Mutating a minibinder against the ribosome maturation factor RimP

The target is RimP from an unclassified Candidatus Omnitrophota bacterium, possibly a single domain of the protein: MFEELTHKIHDLIMSSLEPMSSELIELNIKQRAKTFVVGLLVDRPQGGITIDECSAINKHIVRELERMRLLGENFEVDVASPGVDRPLKTCRDFERVRGRCVRFHLRGPLDHKLEYAGIIREVKDTAVVIDARGQMMELNFDNIHKAVQVL

The starting design is a minibinder of 93 residues: SEEVERRLKFVDLVLSEVPGVSPEIRERARRIVRENPDVKLQVALRKIKRLLEERGVDVDSFFKYIREFYGSYAGNGPSSGEAALKLLMANVD

The site spans a helix of the target, which carries Asp52, Asn58, Lys59, Val62 and Glu66, and a loop and strand running from Glu73 to Asp78. The binder's helix 3 presents Arg46, Lys47 and Arg50 to the acidic patch around Glu66 and Glu73, while Lys40, in the preceding loop, reaches the target's Glu76. The binder's helix 5 meets both the target's strand and its helix. All structures and outcomes here are computed, not measured, with each effect taken from a comparison of predicted interfaces.

1. With N91R introduced, the predicted affinity for the target falls sharply. In the starting design, Asn91 on the binder's helix 5 hydrogen bonds to the backbone of the target's Val77. With arginine, the binder cannot be placed reliably, so there are no new contacts to inspect. A short amide is well suited to bonding with the edge of a strand, and a long, charged side chain may not fit the same space.

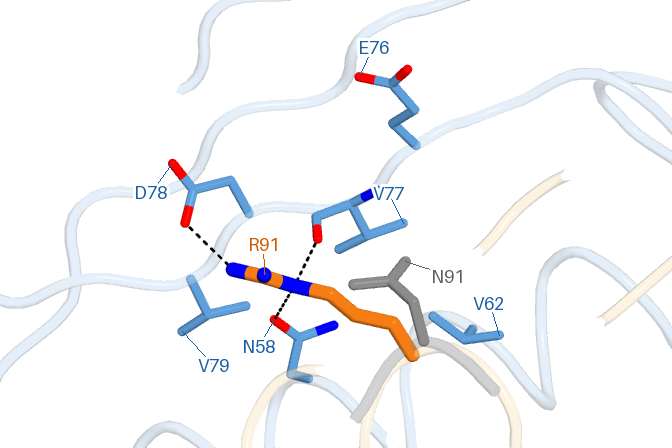
N91R near the target's Asn58, Val62 and Glu76 to Val79, with the old side chain in gray, the new one in orange and target residues in blue. Dashes in these pictures mark polar contacts in a single prediction; some don't hold up in repeat predictions, and the text doesn't count them.

2. R50M weakens predicted affinity. Arg50, on the binder's helix 3, forms salt bridges with the target's Glu66 and Glu73 and also rests against Glu73. Methionine keeps that nonbonded contact but has no charge to pair with either glutamate. This suggests that the positive charge matters here, beyond the length of the side chain.

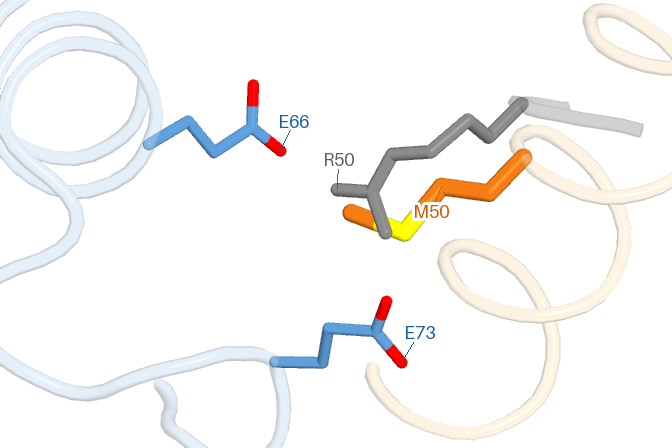
R50M beside the target's Glu66 and Glu73.

3. With N91Q, the binder likely ranks below the starting design, which is still the best design so far. Glutamine keeps the amide that Asn91 offers to the backbone of the target's Val77, but carries it one methylene farther out, and the modelled placement becomes uncertain. Hydrogen bonds depend on distance and angle, so even the same chemical group may serve poorly at a different reach.

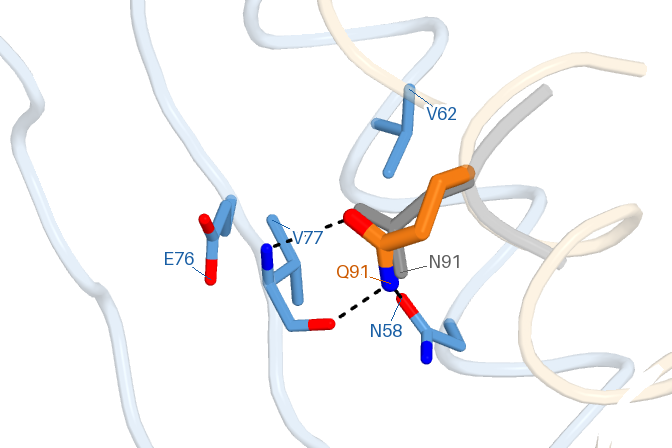
N91Q with the target's Asn58, Val62, Glu76 and Val77.

4. With L87F introduced, the computed affinity drops steeply. Leu87, on the binder's helix 5, lies against the target's Asp78. The phenylalanine variant yields no dependable model of the complex, so contacts cannot explain the loss. The result applies to this ring among the starting design's other residues, and the mutation is dropped.

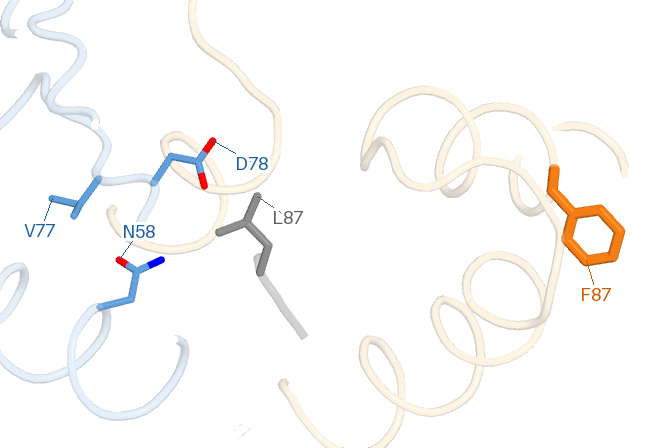
L87F, overlaid on the earlier design's pose, near the target's Asn58, Val77 and Asp78.

5. K40A improves predicted affinity. Lys40, in the binder's loop, lies against the target's Glu76 and forms a salt bridge with it, whereas alanine only grazes that residue. The contacts alone do not account for the gain. An exposed salt bridge can be worth little once the costs of shedding water and immobilizing a flexible chain are paid, and a small residue may let the loop settle more easily. This variant becomes the best design so far.

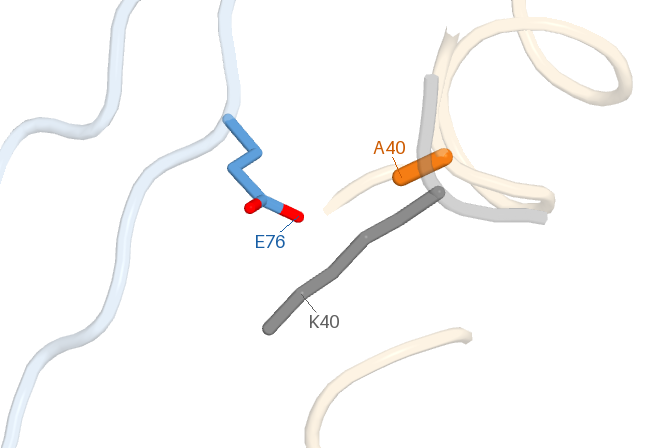
K40A next to the target's Glu76.

6. With N91F, the binder is predicted to rank far below the best design so far. In that design, the binder's Asn91 touches the target's Glu76 as well as bonding to the Val77 backbone. Phenylalanine gives no trustworthy binding arrangement. Its ring is bulky and cannot replace the amide's hydrogen bond, and either feature could be responsible.

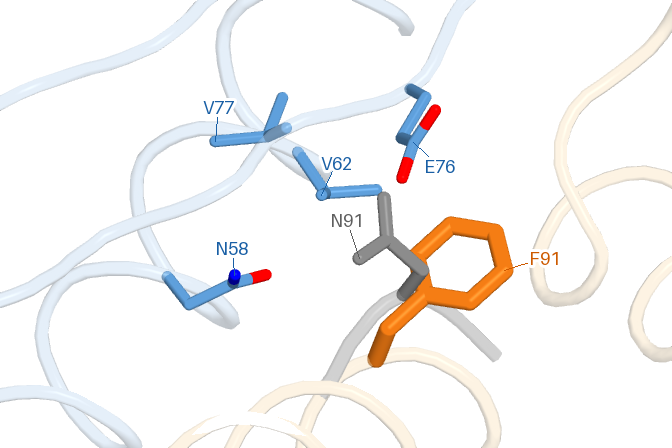
N91F among the target's Asn58, Val62, Glu76 and Val77.

7. With K47L introduced, the modelled affinity falls a long way. Lys47, on the binder's helix 3, makes a salt bridge with the target's Glu73 and a hydrogen bond to Asn74. Leucine can make neither, and the position of the binder is left in doubt. As at position 50, this polar loop of the target seems to prefer a positive partner to a hydrophobic one.

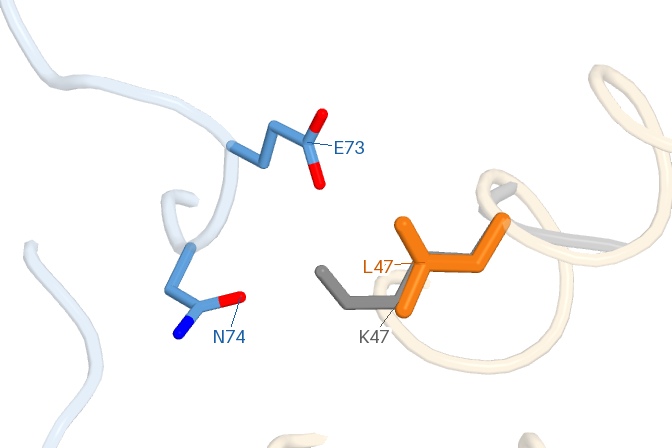
L87's neighbor helix aside, K47L is overlaid on the earlier design's pose beside the target's Glu73 and Asn74.

8. L87Y strengthens predicted binding. Tyrosine keeps the contact that the binder's Leu87 makes with the target's Asp78 and adds a hydrogen bond to Glu76. The neighboring binder residue, Lys86, also comes to rest against the target's Ile51. It is tempting to credit the hydroxyl, given the result with L87F, but that variant still had Lys40 and this one has Ala40, so the comparison does not isolate it. The best design so far now carries K40A and L87Y.

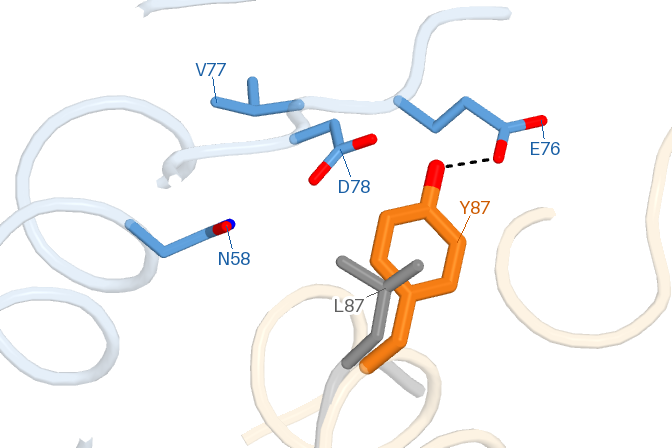
L87Y with the target's Asn58, Glu76, Val77 and Asp78.

9. With N91K, the binder likely ranks well beneath the best design so far. Lysine might seem a good match for the target's nearby Glu76 and Asp78, yet replacing Asn91, with its Glu76 contact and its bond to the Val77 backbone, again leaves no reliable pose. Arginine, glutamine, phenylalanine and lysine differ in chemistry, but all are larger than asparagine. The simplest inference is that the position needs a compact side chain with the reach to meet that backbone.

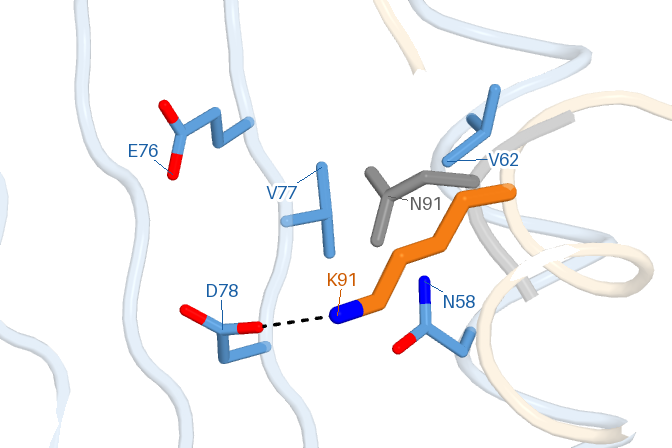
N91K near the target's Asn58, Val62, Glu76, Val77 and Asp78.

10. With Q42S introduced, the predicted affinity rises. Gln42, on the binder's helix 3, hydrogen bonds to the target's Glu76, and serine keeps that bond while also fitting snugly against the glutamate. The nearby binder loop gains contacts too: Asp38 touches the target's Lys34 and bonds to it backbone to backbone, and the backbone of Ala40 bonds to the target's Thr35. A salt bridge from the binder's Lys49 to the target's Glu66 is lost. The shorter side chain plausibly lets the loop draw closer, and Q42S joins K40A and L87Y in the best design so far.

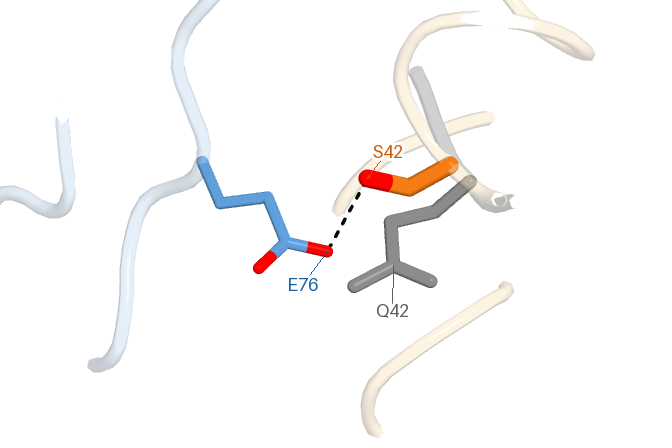
Q42S beside the target's Glu76.

11. A40I greatly weakens predicted affinity. Like the binder's Ala40, isoleucine bonds through its backbone to the target's Thr35 and touches Glu76, and it adds contacts with Arg32 and Thr35. The binder's Asp93 also gains a salt bridge with the target's Lys59. However, the binder's Ser42 loses its close fit against Glu76, and its Arg46 no longer lies against the target's Glu66. The branched side chain may be shifting the binder on the site. With lysine and isoleucine both behind alanine, position 40 appears to favor small size over extra contacts.

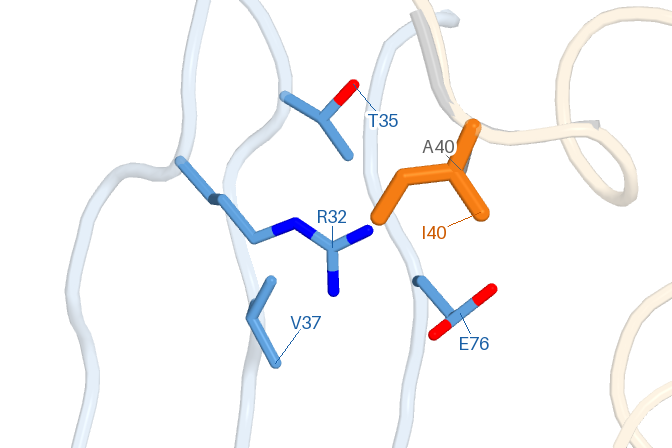
A40I with the target's Arg32, Thr35, Val37 and Glu76.

12. With K86L, the binder is expected to rank far below the best design so far. Lys86, on the binder's helix 5, leans on the target's Ile51, which might seem to invite a hydrophobic replacement. The leucine variant, though, has no well-defined placement, and the cause is unclear. Lysine pairs with the target's Asp52 in the starting design, so its charge may still help near that acid, or its unbranched chain may simply fit better.

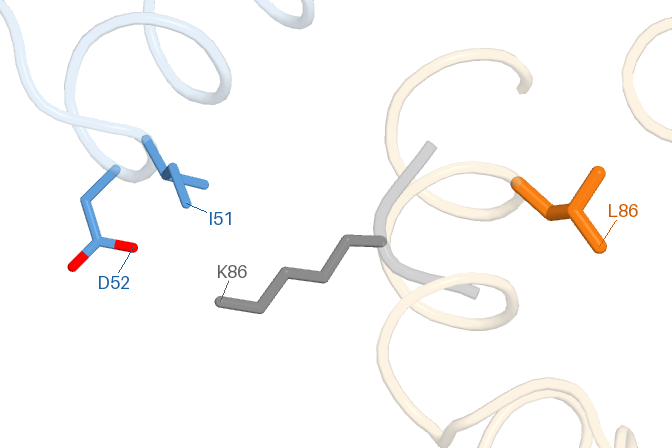
K86L, overlaid on the earlier design's pose, next to the target's Ile51 and Asp52.

13. With V39I introduced, the computed affinity holds about steady. Val39, in the binder's loop, touches the target's Asn74, while isoleucine touches Lys34 instead. Trading one contact for another seems to make little difference, so this position tolerates an extra carbon. The best design so far keeps Val39.

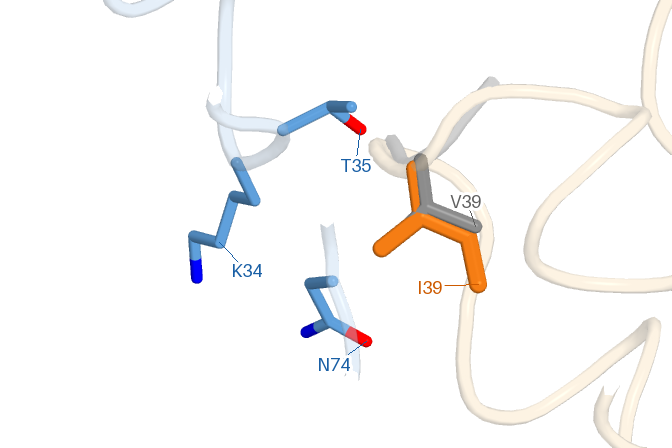
V39I near the target's Lys34, Thr35 and Asn74.

14. Y87F leaves predicted affinity essentially as it is. Phenylalanine loses the hydrogen bond from the binder's Tyr87 to the target's Glu76, but its ring still lies against Glu76 and Asp78. This variant does isolate the hydroxyl, which appears to add little here. Phenylalanine fares very badly at this position in the starting design, so its effect seems to depend on the surroundings, which now include Ala40 and Ser42. Tyr87 is retained.

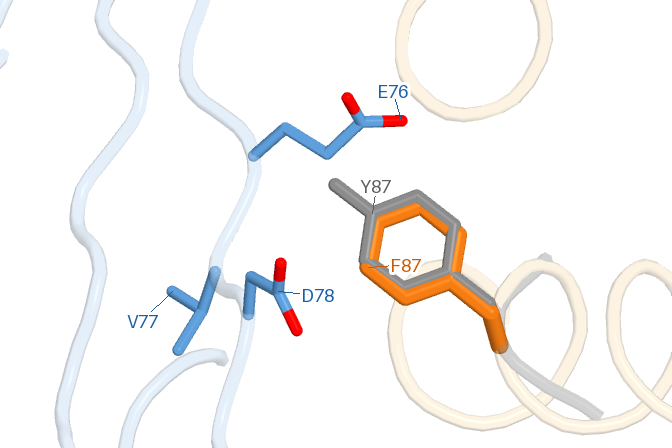
Y87F with the target's Glu76, Val77 and Asp78.

15. With Y87A, the binder likely ranks far behind the best design so far. Alanine gives up both the hydrogen bond and the ring's contact with the target's Glu76 and Asp78, and merely brushes Asn58. The binder's Ser42 also loses its close fit against Glu76, and a contact and salt bridge gained between the binder's Asp93 and the target's Lys59 do not compensate. Together with Y87F, this points to the ring as the useful part of the tyrosine in this design.

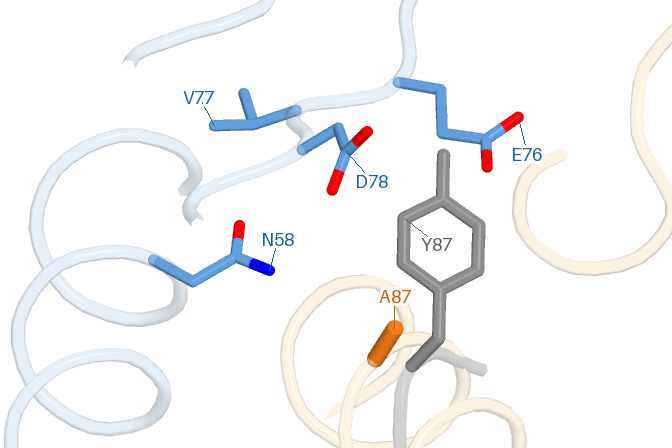
Y87A near the target's Asn58, Glu76, Val77 and Asp78.

The best design overall carries K40A, Q42S and L87Y. It is predicted to bind far better than the starting design, and its interface is modelled with confidence: SEEVERRLKFVDLVLSEVPGVSPEIRERARRIVRENPDVALSVALRKIKRLLEERGVDVDSFFKYIREFYGSYAGNGPSSGEAALKYLMANVD

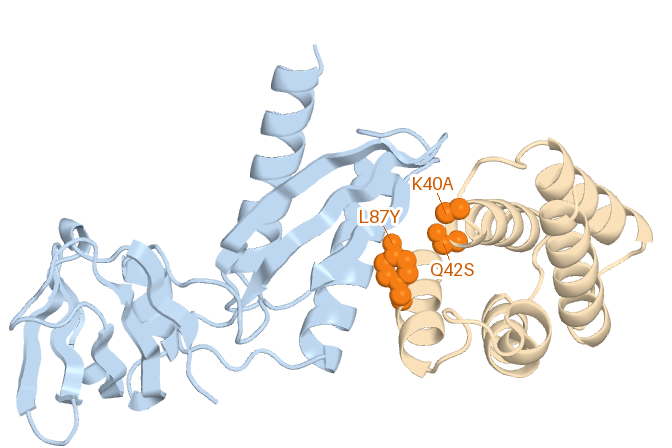
The final complex, with the target in pale blue, the binder in pale orange and the side chains that differ from the start as orange spheres.

Against this target, the predictions favor positive side chains at binder positions 47 and 50, facing the acidic patch of Glu66 and Glu73. Beside them, the binder's Arg46 touches the target's Glu66 and bonds to the backbone of Glu73 and Phe75, although no variant tests it. Along the target's strand, they favor asparagine at binder position 91 for the Val77 backbone and, with Ala40 and Ser42 in place, an aromatic ring at 87 across Glu76 and Asp78, with or without a hydroxyl.

Near the target's Glu76, small residues are favored: alanine at binder position 40 and serine at 42, a combination in which the binder's loop makes backbone hydrogen bonds with the target's Lys34 and Thr35. Lysine is preferred to leucine at binder position 86, while 39 accepts valine or isoleucine. The changes to avoid, by these predictions, are hydrophobic replacements for the positive residues at 47, 50 and 86, larger side chains at 40 or 91, and cutting the ring at 87 back to alanine.